Tuning a minibinder against the NAS-9 peptidase domain

The target is the peptidase M12A domain of the zinc metalloproteinase NAS-9 from Caenorhabditis elegans.

Target sequence: SAVQKWDIWKPIQYTLDDSLEESDKKDIRDALHEISINTCILFRYNATPKGYHLNYMKVDSTTFCGLSYVGRTDPANPIYLSFQCGDNRGVAMHETMHALGVSHQHLRLDRDKYIKIDWSNIDPQHYDTFAISDAKLYTSYGTKYAYDSIMHYNAYLGAKDPNKPTMIPLVNPQENTPKLGQRAKLTRGDIRLLKKMYCR

Starting binder sequence: MDLEEVKELVRNMSPEEKRKFAIEVAEKYKNGSPEEKKKAIDAVIVILFGPEPEGDSPRSPENIDLFKKLLEELQN

Modelled complex:
């Protein structure tokens, strides 16, 4: 089905599951704050929401960083976070971007103009992690491809040989390769995308 | 179950076979020790979402739906 956007006429409601530690909650609040200070999107804590909301939950696992549906889901969007990958605030922000309807950067329709994929270094079972997004469901809202997007995977996604990249920037690769996979901040491209999606 | 063994078992599975396997793992360990349940959660993640560095793939709503269900069973 089509990716559902949030109605932001009022703040997006969220809950913080009891599984979260206080430091985890701070990371989540800081992630939401960064989105709000850079866009028109506001968030409001509500322990007992009656409608659509985000539900942040901790999963004690070393095998992943976070997991989220893309776009609003009925009636809640679970957002699962391990807090075991470093940059925990950034991972929370990344997963929140998914819930807002943003897909991964390397899956854009125009990605092949910006990155070369080394298929020989990708195990076939992971080919679907490189499948270009369906244009009917996902759009980039006219924004430029951004190597430093918080929604871009690092250069080694799906690698058979972990010492070899699977994604290589085609534009200024020496400058742009180290930008891939950052989780420290929303970048100008991320902010612009959210503004185009939600802030008219 | 060892995660490397899980990775090998799923290499040739269809999406439907992976979902069935994840259900079997969760069922086997739902009454296990906290350590067994943690290992089962790790295995379910690898089965459904693969050995990605960050483990965050929104590729399959069906797999996220199943993960949600299995996680609830294992954490209770």
């Amino acid at each position: 089905s089509a990716v559902q956007k949030w109605d932001i006429w009022k703040p997006i409601q969220y809950t913080l599951d009891d599984s979260l530690e206080e430091s985890d909650k701070k990371d989540i609040r800081d992630a939401l704050h960064e989105i709000s200070i850079n866009t028109c999107i506001l968030f409001r804590y509500n322990a007992t929401p009656k409608g659509y909301h985000l539900n942040y939950m901790k999963v004690d696992s070393t095998t992943f960083c976070g997991l989220s549906y893309v776009g609003r889901t009925d009636p809640a969007n679970p957002i699962y976070l391990s807090f075991q990958c470093g940059d925990n605030r950034g991972v929370a922000m990344h997963e929140t971007m998914h819930a807002l309807g943003v897909s991964h950067q390397h899956l854009r329709l125009d990605r092949d103009k910006y990155i070369k994929i080394d298929w020989s270094n990708i195990d076939p079972q992971h080919y679907d992690t490189f499948a270009i997004s369906d244009a009917k469901l996902y759009t980039s809202y006219g924004t430029k491809y951004a190597y430093d997007s918080i929604m871009h995977y690092n250069a080694y996604l799906g690698a058979k040989d972990p010492n070899k990249p699977t994604m290589i920037p085609l534009v200024n690769p020496q400058e742009n390769t180290p930008k891939l996979g950052q989780r420290a901040k929303l970048t100008r491209g991320d902010i612009r995308l959210l503004k185009k999606m939600y802030c008219r | 179950m060892d995660l490397e063994e899980v990775k090998e078992l799923v290499r040739n599975m269809s999406p439907e076979e992976k979902r069935k396997f994840a259900i079997e793992v969760a069922e086997k360990y739902k009454n296990g020790s906290p350590e067994e349940k943690k290992k089962a959660i790790d295995a379910v993640i690898v089965i459904l979402f693969g050995p990605e560095p960050e483990g965050d793939s929104p590729r399959s709503p069906e797999n996220i739906d199943l993960f949600k269900k299995l996680l609830e069973e294992l954490q209770n």

Every structure below, and every gain, loss or lack of change in binding, is computed rather than measured.

1. The P51M, E54D, D56F, R59E mutant shows essentially unchanged predicted binding. All four mutations lie in a binder loop. Phe56 gives up the aspartate's side-chain hydrogen bonds to target His94 and Tyr153, but escapes the like charge of target Glu95 and meets target Leu67. Glu59 gains a hydrogen bond to target Ser103, Asp54 preserves a salt bridge to target Arg183, and Met51 leaves target His126. Gains and losses may cancel, and the starting design remains the reference.

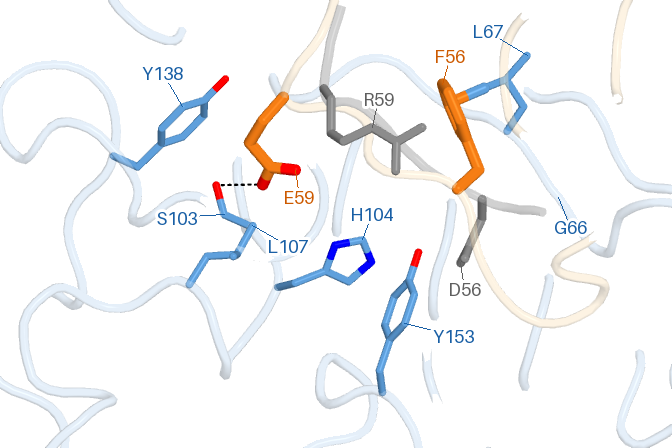
D56F and R59E near target Leu67, Ser103, Tyr138 and Tyr153, with old side chains in gray, new ones in orange and target residues in blue. Here and below, any dashes link polar atoms that lie close in one sampled model; the text follows the consensus of the predictions, so the two can differ.

2. For predicted binding, combining L3R, F67V and L71V is severely harmful. In the reference, Phe67 and Leu71 of binder helix 4 cover target Val59, Leu67 and Tyr80, while Leu3 only grazes target Thr63. Valines may be too short for that hydrophobic patch, but the mutant cannot be placed reliably on the target, and no single mutation can be blamed. None is kept.

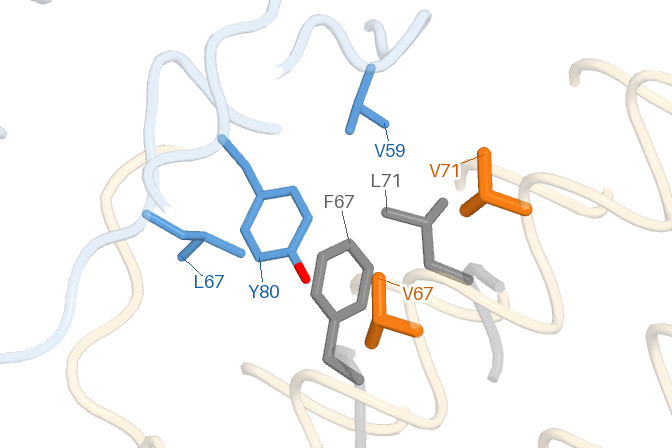
L71V and F67V beside target Val59, Leu67 and Tyr80.

3. The effect of V10H, P53S and D65I on computed binding is detrimental. Binder Val10 and Pro53 have only glancing contacts to lose, whereas Asp65 in helix 4 hydrogen-bonds to target Tyr69 and lies against it. Ile65 finds no lasting partner, the binder shifts, and its Arg11 loses a salt bridge to target Asp123. The lost tyrosine contact plausibly contributes, and the reference stands.

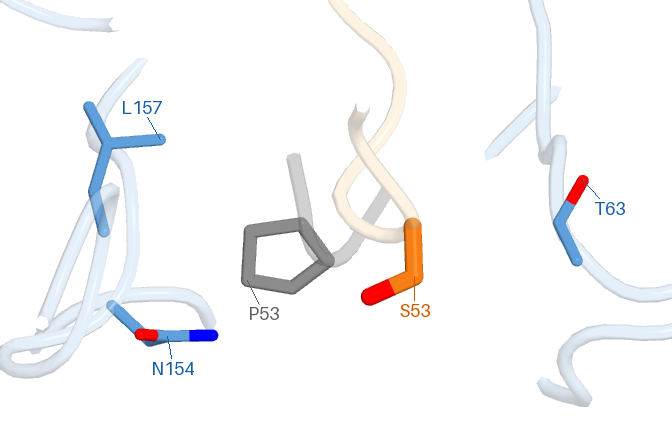
P53S with target Thr63, Asn154 and Leu157.

4. The K38Y mutant shows reduced predicted binding. Either side chain rests against target Asp60 from binder helix 3, but only lysine offers a complementary charge. Binder Asp42 and Val46 also lose their packing against target Thr63, although Asp42 gains a hydrogen bond there. Lost charge or disturbed packing could be responsible, and Lys38 stays.

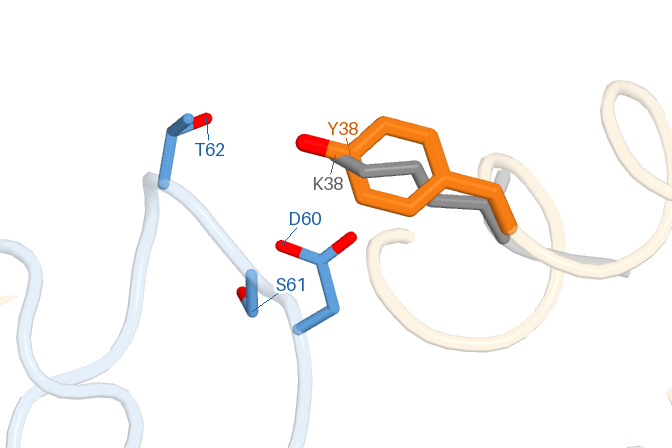
K38Y next to target Asp60, Ser61 and Thr62.

5. For modelled binding, A43M together with Q75R is beneficial. In binder helix 4, Gln75 merely brushes target Lys58, while the longer arginine hydrogen-bonds to its backbone. Position 43 in helix 3 has no persistent target contact before or after. The new bond is the visible explanation, though an indirect contribution from methionine is possible. This mutant becomes the reference.

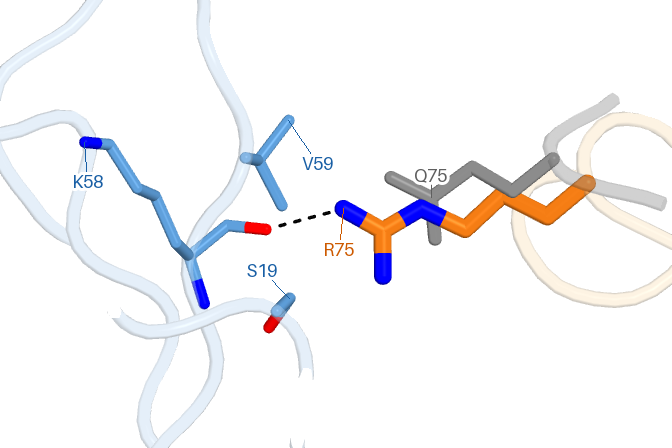
Q75R near target Ser19, Lys58 and Val59.

6. The predicted effect of P53K, D56M, R59A and R75Q is slightly detrimental. In the binder loop, Lys53 gains packing and a backbone hydrogen bond with target Cys65, while position 59 stays peripheral. However, Met56 loses the hydrogen bond to target His94 and a salt bridge to target Arg183, and Gln75 lets go of target Lys58. The binder shifts, and these polar losses may outweigh the gains. The reference is retained.

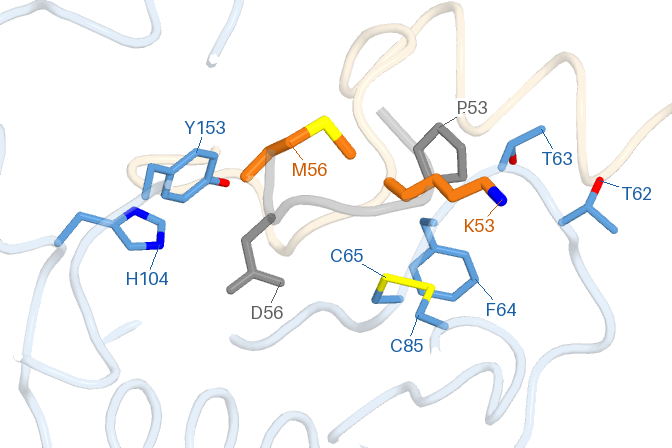
P53K and D56M among target Thr63, Phe64, Cys65 and Tyr153.

7. The R11E, I45M, E52Y mutant shows weaker computed binding. Glu11 reverses a charge in binder helix 1, removing the salt bridge to target Asp123. Met45 still rests on target Phe64, Tyr52 makes only faint contacts, and binder Ile64 parts from target Leu67. The charge reversal is a reasonable suspect, but it is not tested alone. All three mutations are dropped.

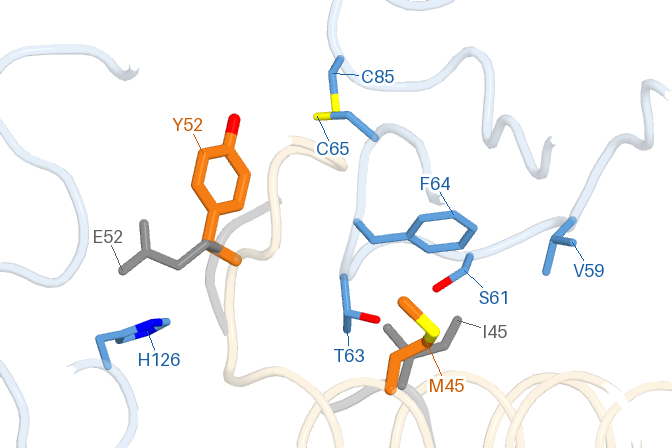
I45M and E52Y with target Thr63, Phe64, Cys65 and His126.

8. For predicted binding, R11K is inconsequential. Lysine keeps the positive charge but only skims target Asp123 and Gln125. The salt bridge therefore seems dispensable, although new contacts between binder Glu52 and target His126 may compensate. The reference does not change.

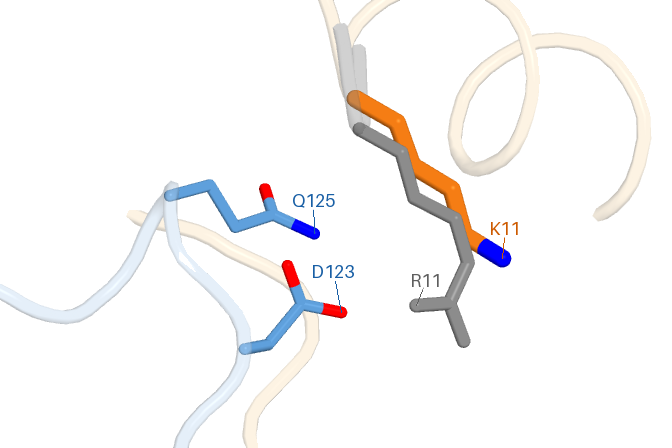
R11K beside target Asp123 and Gln125.

9. The effect of D65L on modelled binding is slightly detrimental. Leucine can bond to target Tyr69 through its backbone, but cannot reproduce the aspartate's side-chain hydrogen bond. Binder Ile64 also loses contact with target Leu67. Together with mutant 3, this suggests that the tyrosine prefers a polar partner here, and Asp65 stays.

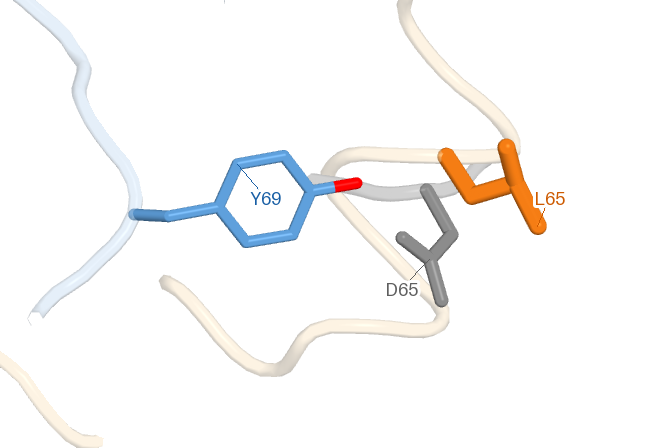
D65L next to target Tyr69.

10. The I64Y mutant shows about the same predicted binding. From binder helix 4, tyrosine maintains the packing against target Leu67 and Tyr69 and adds Ser68. Yet the binder moves, and its Asp65 no longer lies against target Tyr69. The larger ring seems tolerated without net benefit and is not carried forward.

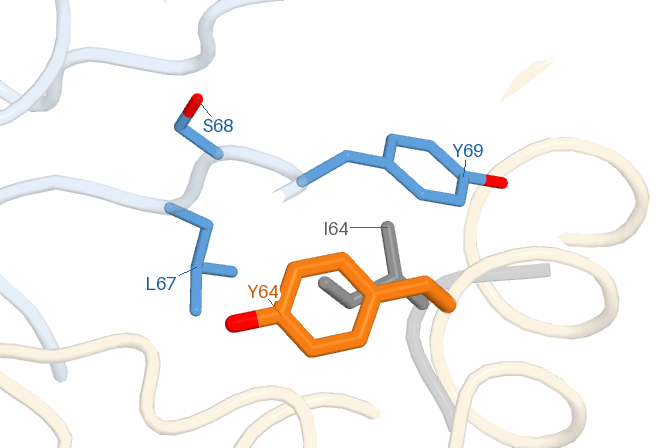
I64Y with target Leu67, Ser68 and Tyr69.

11. For computed binding, the set V10I, R11K, G55I and P58D is slightly beneficial. In the binder loop, Gly55 hardly reaches the target, whereas Ile55 nestles against target Phe64 and Leu67 and forms backbone hydrogen bonds with target Gly66 and Ser68. Asp58 meets target Tyr138, Lys11 trades the salt bridge for contact with target Gln125, and Ile10 remains marginal. A better-seated loop is a plausible cause, though the credit cannot be divided. This mutant is the new reference.

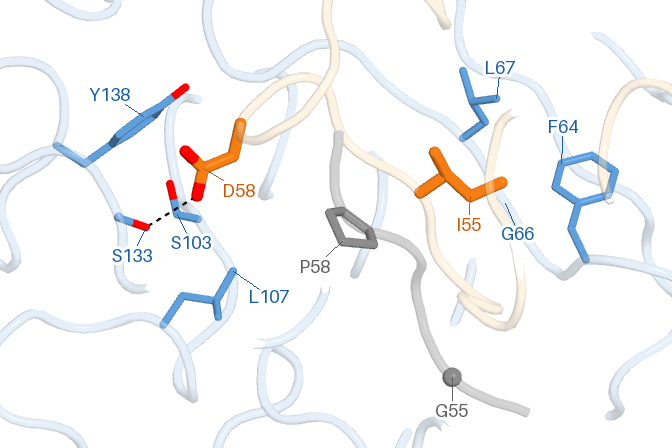
G55I and P58D near target Phe64, Gly66, Leu67 and Tyr138, with the old binder laid onto the new pose.

12. The predicted effect of N31D with G32S is neutral. Neither binder loop position holds a contact with the target before or after, which probably explains the indifference. Neither mutation is adopted.

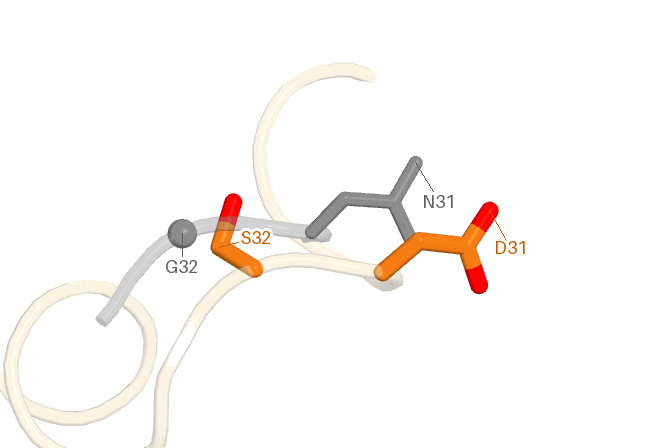
N31D and G32S, with no target residue close enough to draw.

13. The E52N mutant shows reduced modelled binding. Glu52 in the binder loop lies against target Thr129 and Tyr153, while the shorter, uncharged asparagine makes only light contacts elsewhere. The binder shifts, its Ile55 leaving target Phe64 and its Asp56 leaving target His104. In this reference, glutamate may help position the loop, and it stays.

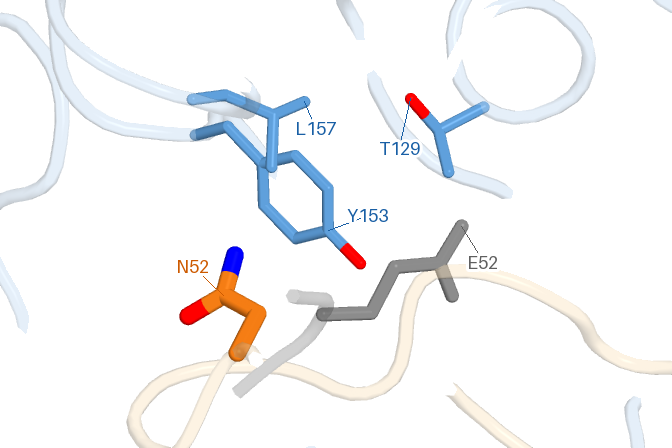
E52N near target Thr129, Tyr153 and Leu157.

14. For predicted binding, P51M makes little difference. The binder loop loses proline's packing against target His126 and Gly158, and methionine only grazes target Thr63. New hydrogen bonds from binder Glu52 and Asp58 to target Tyr153 and Tyr138, respectively, may offset the loss. Pro51 is retained.

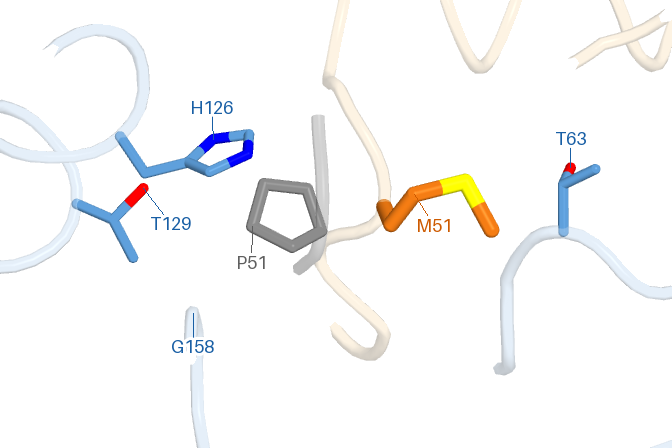
P51M with target Thr63, His126 and Gly158.

15. The effect of E52L, D58P and I64L on computed binding is slightly favorable. Leu52 moves from glutamate's partners to target His126, and the restored Pro58 gives up target Tyr138. In helix 4, Leu64 keeps target Tyr69 and exchanges target Leu67 for Ser68 and Tyr80. Leucine's shape may suit these aromatic neighbors, but its contribution is not isolated. The mutant becomes the reference.

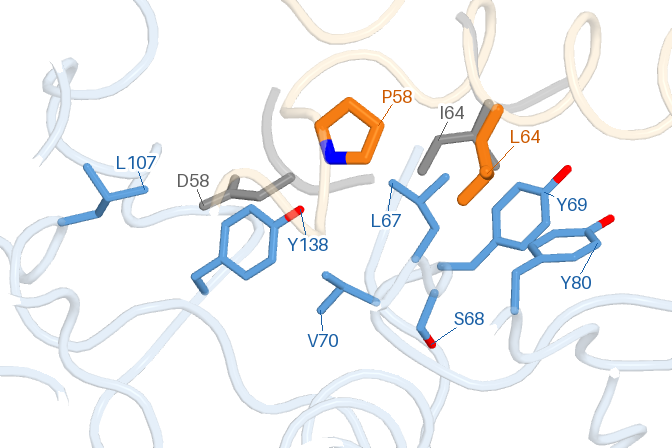
I64L and D58P among target Leu67, Ser68, Tyr69, Tyr80 and Tyr138.

16. The L52N mutant shows improved predicted binding. Asparagine gives up leucine's packing on target His126 and only brushes that region, so its own contacts do not explain the gain. Elsewhere, binder Ile45 and Pro53 settle against target Thr63, and Pro53 also against target Phe64. The same asparagine is unfavorable in mutant 13, where it replaces glutamate and binder positions 58 and 64 differ, so its value appears to depend on context. The mutation is kept.

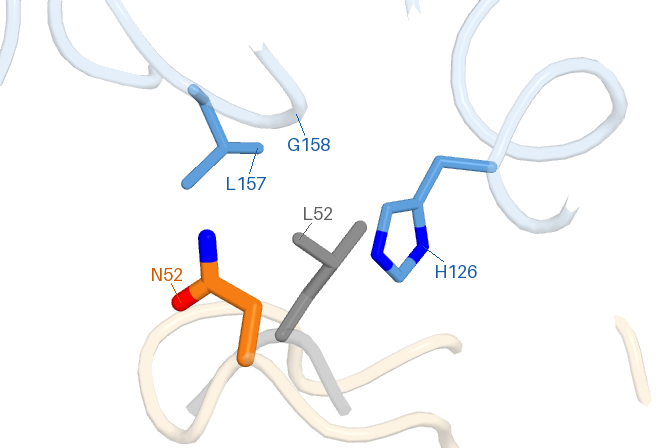
L52N beside target His126, Leu157 and Gly158.

Mutant 16 is the best design overall, with a confidently modelled interface and far better predicted binding than the start. It carries V10I, R11K, A43M, E52N, G55I, I64L and Q75R.

Final binder sequence: MDLEEVKELIKNMSPEEKRKFAIEVAEKYKNGSPEEKKKAIDMVIVILFGPNPEIDSPRSPENLDLFKKLLEELRN

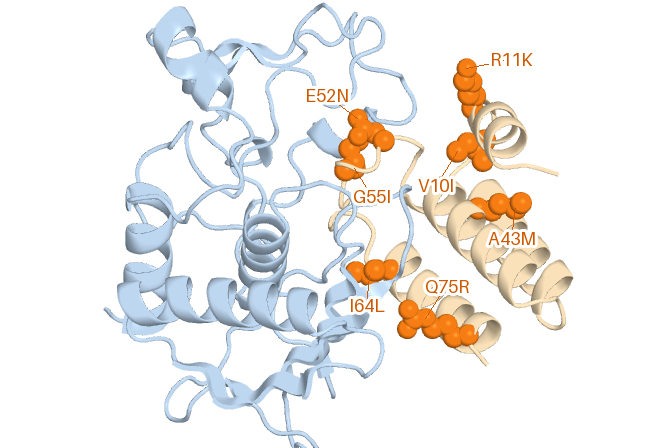
The final complex, with the target in pale blue, the binder in pale orange and side chains that differ from the start as orange spheres.

The predictions favor a binder with substantial hydrophobic side chains in two helices. In helix 3, Ile45, Val46 and Phe49 cover target Thr63, Phe64 and Leu67. In helix 4, Leu64, Phe67 and Leu71 cover target Val59, Leu67, Tyr69 and Tyr80. Around them, the favored designs have polar partners: Lys38 near target Asp60, Asp42 for target Ser61, Asp65 for target Tyr69, and Arg75, which arrives with Met43 and can reach the backbone of target Lys58.

In the binder loop, the best prediction has Pro53 bonding to the backbone of target Cys65, a hydrophobic Ile55, now against target His126 and Leu157, and Asp56 hydrogen-bonding to target His94, His98, His104 and Tyr153. That aspartate is replaceable in one combination, and Asn52 is favored only in the background containing Pro58 and Leu64.

The predictions argue against tyrosine at binder position 38 and aliphatic residues at 65. Less certainly, because other mutations accompany them, they also discourage reversing the charge at 11 and shrinking the side chains at 67 and 71.